Interviewer: The binder covers a surface of loops and neighbouring helices on a pyridoxamine 5'-phosphate oxidase N-terminal domain-containing protein from Bacillales.

The target's sequence is: MANRVEDHLTPGLYEEFLHERFVQLATVDAQSGGTNVASLSWVHAKDESTLLFAVDHRSRIIQNIEKQPLCSLSIIAGGSTYSISGNAHVVGQSSADVPVGLSIIRLDIDEVRDVMFYGAKIVTEPAFAKTYDEQAARNLDEQVMEELKKH

The starting minibinder, 92 residues long, is: GNAYTATFYNDDDKVVFEVDIVKQGNYLYKTLYVYPNADPDDDDDSGIVYYYVPIDEDEEFDPIDVGKGAVKQYYAENGLEYEDYTVTAERR

Modelled complex:
């Protein structure tokens, strides 16, 4: 598989990030220097070179990227698995109208790599459900995704 | 307004939980922060749980009772033994 590495989101991946998506973010632990992996879903592509995502304002991710901004985000999409790497930094906080305190983080993309192991395709993507009131979840998701679009 | 933080202290006066409570519209948003090492400033001491529920717009609530409810729900979901805590609540 030649040229499975890009320095920007492909059109297909860009479209995947127009809506909330289950993703995993790998960061360097600020204390140990080891690998931390966290799942998140409030992510949005601002453009082909920029992802924005929201985490709780007390998240360990914030400490990690403050010390080491290089990180990687994984998405299972398009029959494959992609690694999206770059530099992340906090660009804002959620407004008082959002009922949870969130930090808004921008990932400046350096590399997008198809990392599916040889001879295989993803045939079923992960699905998830909120574990709290369904209407409250929809309202919060809308508010958070609007916050991301403003940055 | 309608925003509070309920703070839970162990017998050594260390913070073990915080519950951020926001009433907005017909929803009560409870965000539970869990500090297993009783040190909210420890980089390894984290846990964040969401317990969002409907509430009538004109329904009053006690932030200490709401905070205790969130912690009790956390104990029930995780098979933990509930302990009595000193709990304070402050408006944000």
């Amino acid at each position: 598989m030649a040229n499975r590495v890009e320095d920007h989101l492909t059109p297909g991946l860009y479209e995947e990030f127009l809506h909330e998506r289950f993703v995993q973010l790998a960061t360097v632990d600020a204390q140990s220097g080891g690998t931390n992996v966290a799942s998140l879903s409030w992510v949005h592509a601002k453009d082909e070179s920029t992802l924005l995502f929201a985490v709780d304002h007390r998240s360990r991710i914030i400490q990690n990227i403050e010390k080491q901004p290089l990180c990687s985000l994984s998405i299972i999409a398009g029959g494959s698995t992609y690694s999206i790497s770059g530099n992340a930094h906090v660009v804002g906080q959620s407004s008082a109208d959002v009922p949870v305190g969130l930090s808004i983080i921008r990932l400046d993309i350096d590399e997008v790599r198809d990392v599916m192991f040889y001879g295989a395709k993803i045939v079923t993507e992960p699905a998830f459900a909120k574990t709290y009131d369904e209407q409250a979840a929809r309202n919060l998701d809308e508010q958070v995704m609007e916050e991301l679009k403003k940055h | 307004g309608n925003a509070y933080t309920a703070t839970f202290y162990n017998d050594d006066d260390k913070v073990v939980f915080e519950v951020d409570i926001v009433k907005q519209g017909n929803y009560l948003y409870k965000t539970l922060y869990v500090y297993p090492n009783a040190d909210p400033d420890d980089d390894d001491d984290s846990g964040i749980v969401y317990y969002y529920v409907p509430i009538d717009e004109d329904e009053e609530f006690d932030p200490i009772d709401v905070g205790k409810g969130a912690v009790k729900q956390y104990y029930a979901e995780n098979g933990l033994e509930y302990e009595d805590y000193t709990v304070t609540a402050e408006r944000r």

What does that surface offer?

Designer: It has a charged stretch from D56 to R60, a nonpolar patch at P99 and V100, and a segment from Y132 to Q143 that runs into a helix. The binder lays three strands and a loop across them. All structures and mutation effects here are inferred from a model's predictions, not measured. Each mutant is made from the incumbent, the best design so far, and compared with it.

Interviewer: What happens with D43Y, in the binder's loop?

Designer: It comes out ahead in the prediction and becomes the incumbent. Both residues hydrogen-bond to the target's R60 through their backbone, but tyrosine also rests against the target's R58. Elsewhere, the binder's Y50 gains contact with the target's W42. Aromatic rings lie well against arginine, which may explain the gain.

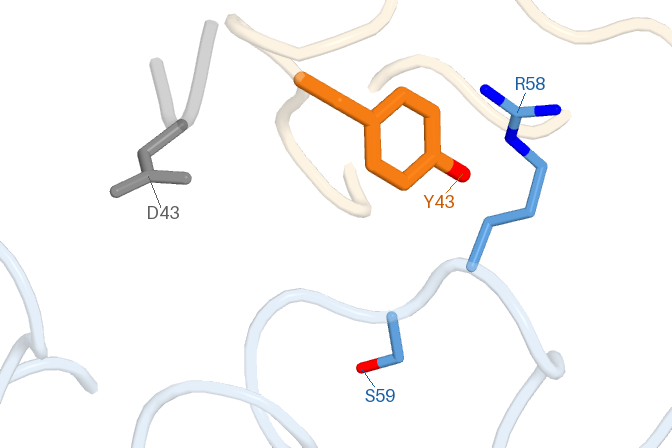
D43Y is shown with the old binder laid onto the new pose, the old side chain gray, the new one orange and target residues R58 and S59 blue. Dashes in these pictures mark polar contacts in a single prediction; the text goes by what most predictions agree on, which may be fewer bonds.

Interviewer: And Y52I, on the fourth strand?

Designer: This mutant is predicted to bind far better, so I52 is carried forward. Tyrosine touches the target's V100, Y132 and L140, with a backbone hydrogen bond to D133, while isoleucine keeps only Y132. However, the binder's Y50 now reaches the target's V100, and the binder's Y33 hydrogen-bonds to the target's H57. The smaller side chain may let the surrounding sheet settle more comfortably.

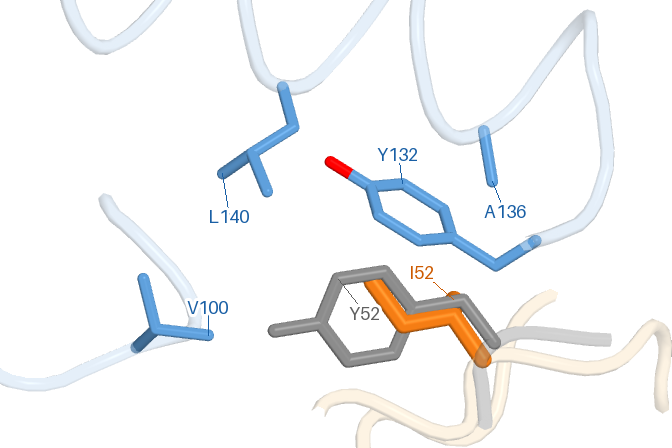
Y52I is shown with target residues V100, Y132, A136 and L140.

Interviewer: How about Y29A, D41A and D44Y together?

Designer: They come out behind in the prediction and are dropped. On the third strand, alanine keeps the tyrosine's contact with the target's P99 but loses V100. The binder's Q24 also loses its hydrogen bond to the target's Q143, although the binder's Y50 gains one to the target's D56. Loop positions 41 and 44 only graze the target either way. I suspect the missing ring, but the mutations cannot be separated.

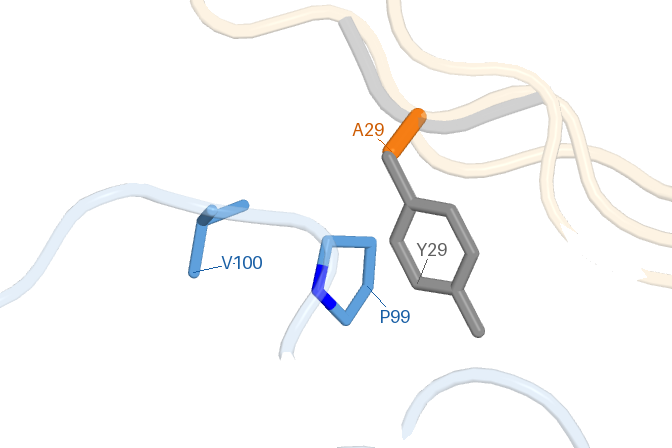
Y29A appears beside target residues P99 and V100.

Interviewer: What does Y50L do on the fourth strand?

Designer: Predicted binding is about the same, and the incumbent stays. Leucine holds on to the target's V100 and Y132 but gives up W42, and the binder's Y27 leaves the target's Q135. An aliphatic side chain seems able to supply the packing that matters here.

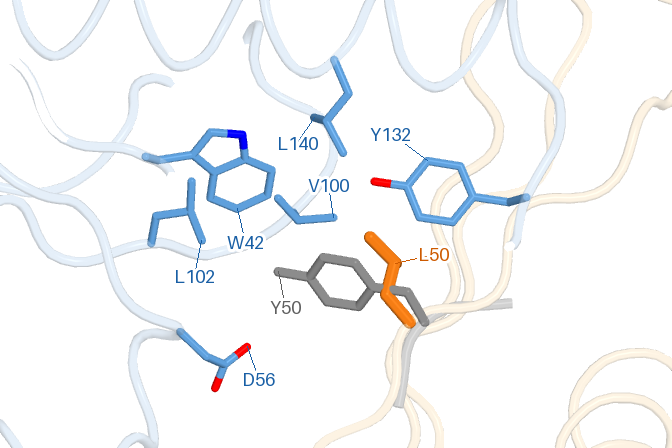
Y50L is shown among target residues including W42, V100 and Y132.

Interviewer: What about combining V22A, Q24R and I52Y?

Designer: That mutant is far less likely to bind, by the model, and none of it is kept. On the second strand, both new residues still touch the target's P99, but arginine trades glutamine's hydrogen bonds to the target's D97 backbone and Q143 for one to the A96 backbone. Tyrosine at 52 regains the target's L140, while the binder's Y33 and Y50 lose their links to the target's H57, W42 and V100. The bulky ring may unsettle the sheet, though any of the three mutations could contribute.

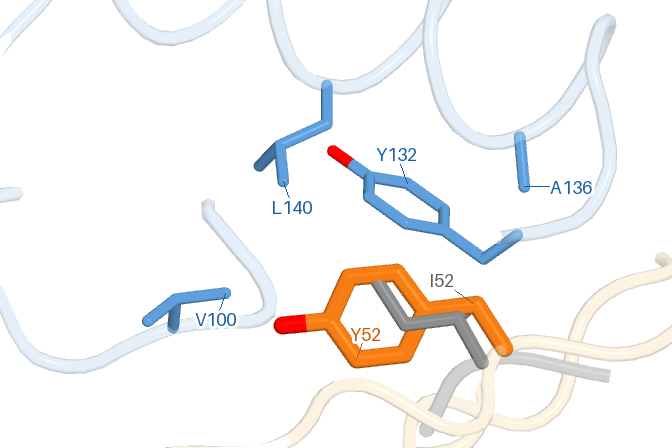
I52Y is drawn with target residues V100, Y132, A136 and L140.

Interviewer: And I48Y, also on the fourth strand?

Designer: It is predicted to bind worse, so isoleucine remains. Both side chains lie against the target's D56, and the contacts do not explain the difference.

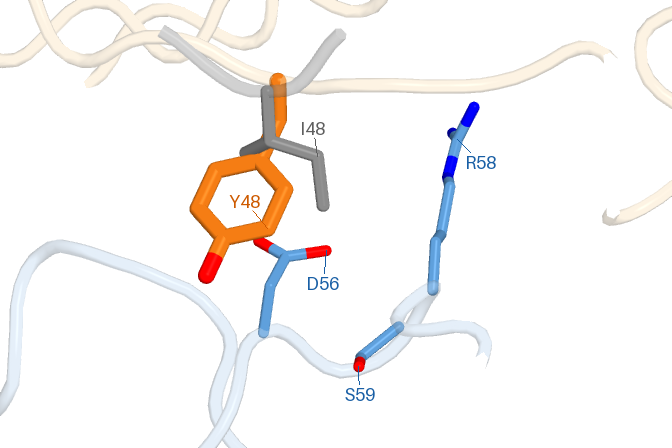
I48Y appears with target residues D56, R58 and S59.

Interviewer: How does a mutant with Y35F, Y43M and Y50L fare?

Designer: By the model it is more likely to bind, and all three mutations enter the incumbent. On the third strand, phenylalanine leans on the target's R58 where tyrosine makes a hydrogen bond. Methionine at 43 keeps the packing against R58 and the backbone bond to the target's R60, but drops a hydrogen bond to R58's backbone. Leucine again loses the target's W42, and the binder's Y27 loses the target's Q135. Nonpolar packing around the arginine may help, since Y50L alone changes little, but no single mutation can take the credit.

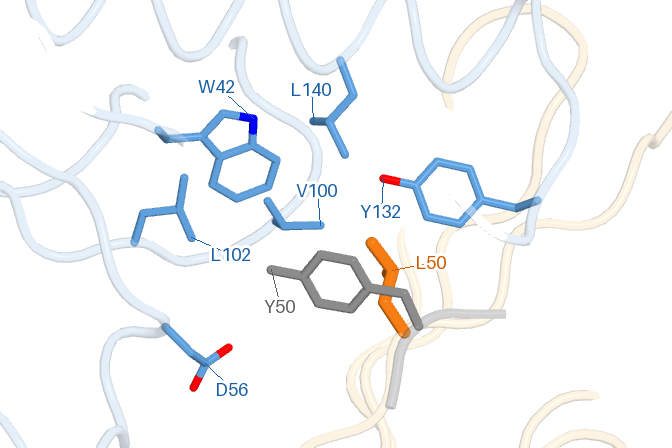
Y50L is drawn near target residues including W42, V100 and Y132.

Interviewer: What if F35Y puts that hydroxyl back?

Designer: The prediction is essentially level, and F35 stays. The hydrogen bond to the target's R58 returns in place of packing, and the binder's D20 gains a salt bridge to the same arginine. Either ring seems to serve, so the hydroxyl's removal is unlikely to explain the previous gain by itself.

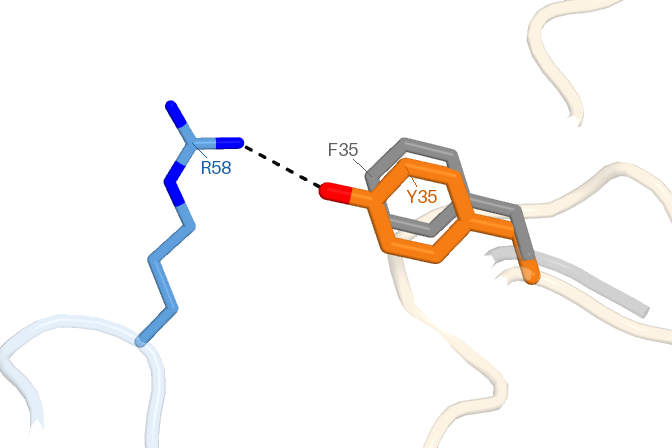
F35Y is shown beside target residue R58.

Interviewer: What comes of T31H, on the third strand?

Designer: It falls behind in the prediction and is set aside. Threonine hardly reaches the target's D56 and V100, whereas histidine hydrogen-bonds to the first and presses against the second. Fitting a larger polar ring there may cost more than those contacts return, but the contacts alone do not account for the loss.

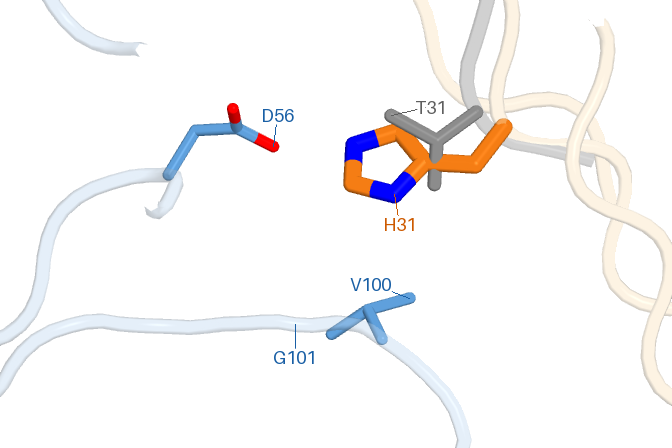
T31H appears with target residues D56, V100 and G101.

Interviewer: And Q24M, on the second strand?

Designer: The model finds it about as likely to bind, so glutamine stays. Methionine gives up the hydrogen bonds to the target's D97 backbone and Q143, and lies against D97 and P99. Packing may compensate, or those bonds may be worth little in competition with water.

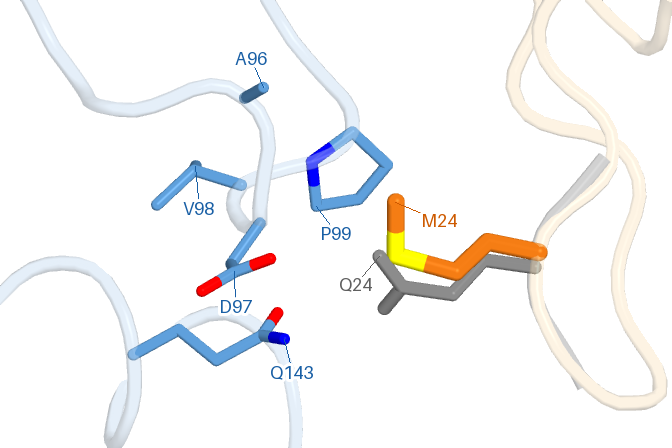
Q24M is shown with target residues A96 to P99 and Q143.

Interviewer: What about E77D, in the binder's helix?

Designer: Predicted binding hardly moves, and the incumbent stands. Neither residue has a lasting contact with the target, and the charge is preserved.

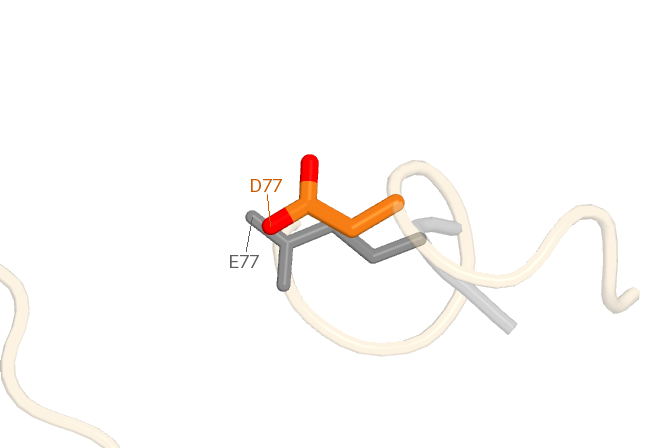
E77D is shown with no target residue close enough to draw.

Interviewer: How do Y29R, D44S and D45S do together?

Designer: They come out far behind in the prediction and are discarded. In the incumbent, Y29 covers the target's P99 and V100, D44 just brushes the target's R60, and D45 hydrogen-bonds to the target's S59 and R60 backbone. The model cannot place the mutant reliably, so its contacts are unknown. Putting a charge against the nonpolar patch could hurt, as could removing acidic groups near the target's arginines.

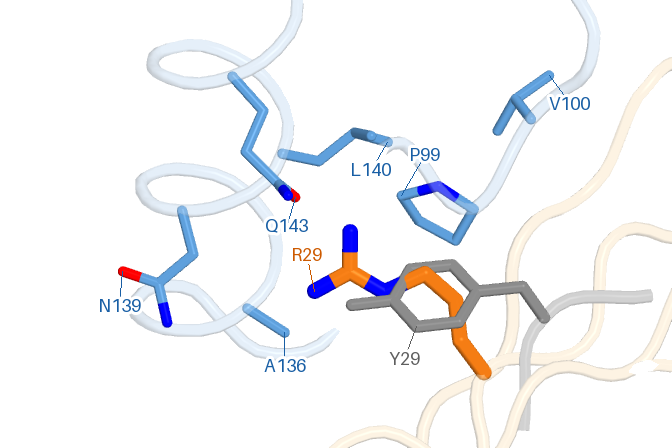
Y29R is drawn with target residues including P99, V100 and L140.

Interviewer: And V15L, in a binder loop?

Designer: It ties with the incumbent in the prediction and is not adopted. Neither side chain engages the target consistently, which probably explains the indifference.

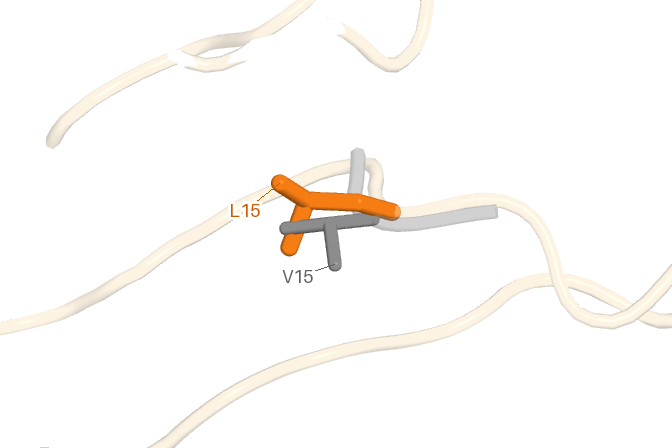
V15L appears without any target residue near enough to show.

Interviewer: What happens with T31P?

Designer: It is predicted to bind about equally well, and threonine is retained. Proline sits against the target's V100, which threonine only skims. The binder's L50 loses that same valine, while its I48 gains the target's R58, so the changes may cancel. Proline often disrupts strands, but no net penalty shows here.

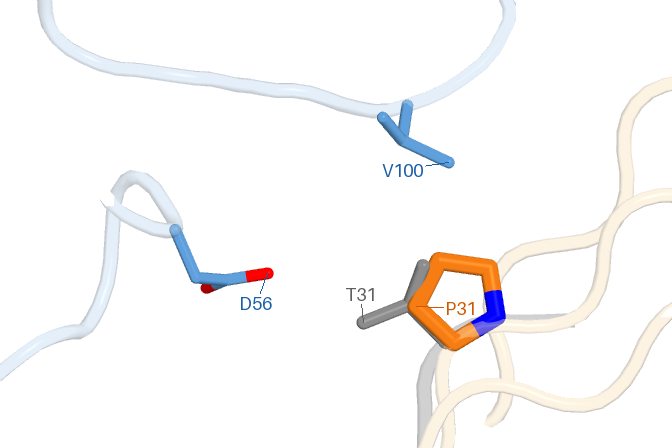
T31P is shown beside target residues D56 and V100.

Interviewer: What about I52Y on its own?

Designer: The mutant is predicted to bind worse, so I52 stays. Isoleucine touches the target's Y132 and A136 in this incumbent. Tyrosine adds A137 and L140, yet the binder's L50 loses the target's Y132. As in the earlier comparisons, the larger ring seems to win contacts at a neighbour's expense.

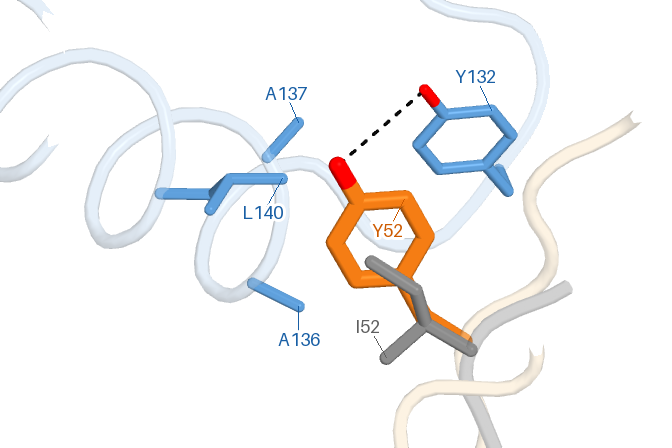
I52Y appears with target residues Y132, A136, A137 and L140.

Interviewer: Which design is best overall?

Designer: The one carrying Y35F, D43M, Y50L and Y52I relative to the start. It is predicted to bind far better than the starting design, and its interface is modelled with confidence.

Its sequence is: GNAYTATFYNDDDKVVFEVDIVKQGNYLYKTLYVFPNADPDDMDDSGIVLYIVPIDEDEEFDPIDVGKGAVKQYYAENGLEYEDYTVTAERR

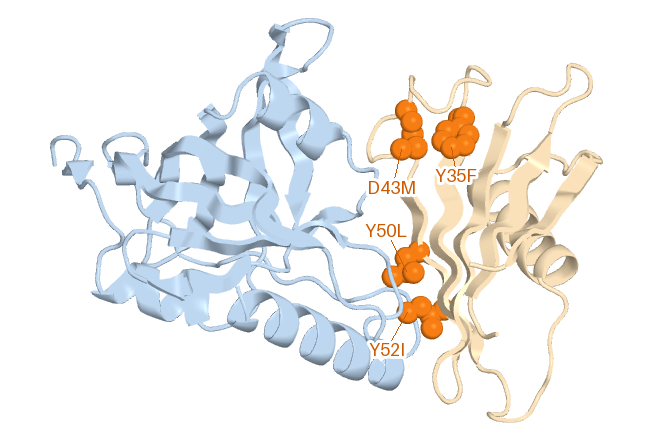
The final complex shows the target in pale blue and the binder in pale orange, with side chains that differ from the start as orange spheres.

Interviewer: So what does this target want from a binder?

Designer: The predictions favor surrounding the target's R58 with a salt bridge from binder E18, aromatic rings at 33 and 35, and methionine or tyrosine rather than aspartate at 43. The binder's Y33 also hydrogen-bonds to the target's D56 and H57, and the binder's D45 to the target's S59 and R60, though E18, Y33 and D45 are never varied alone.

Over the target's P99 and V100, the favored designs keep V22 and Y29, with glutamine or methionine at 24. Against the target's Y132, they take leucine or tyrosine at 50 and, most clearly, a compact isoleucine at 52.

The predictions argue against tyrosine at binder positions 48 and 52, and histidine at 31. Less certainly, because the evidence comes from combined mutations, they also argue against replacing the binder's Y29, stripping its loop of aspartates at 44 and 45, or pairing V22A with Q24R.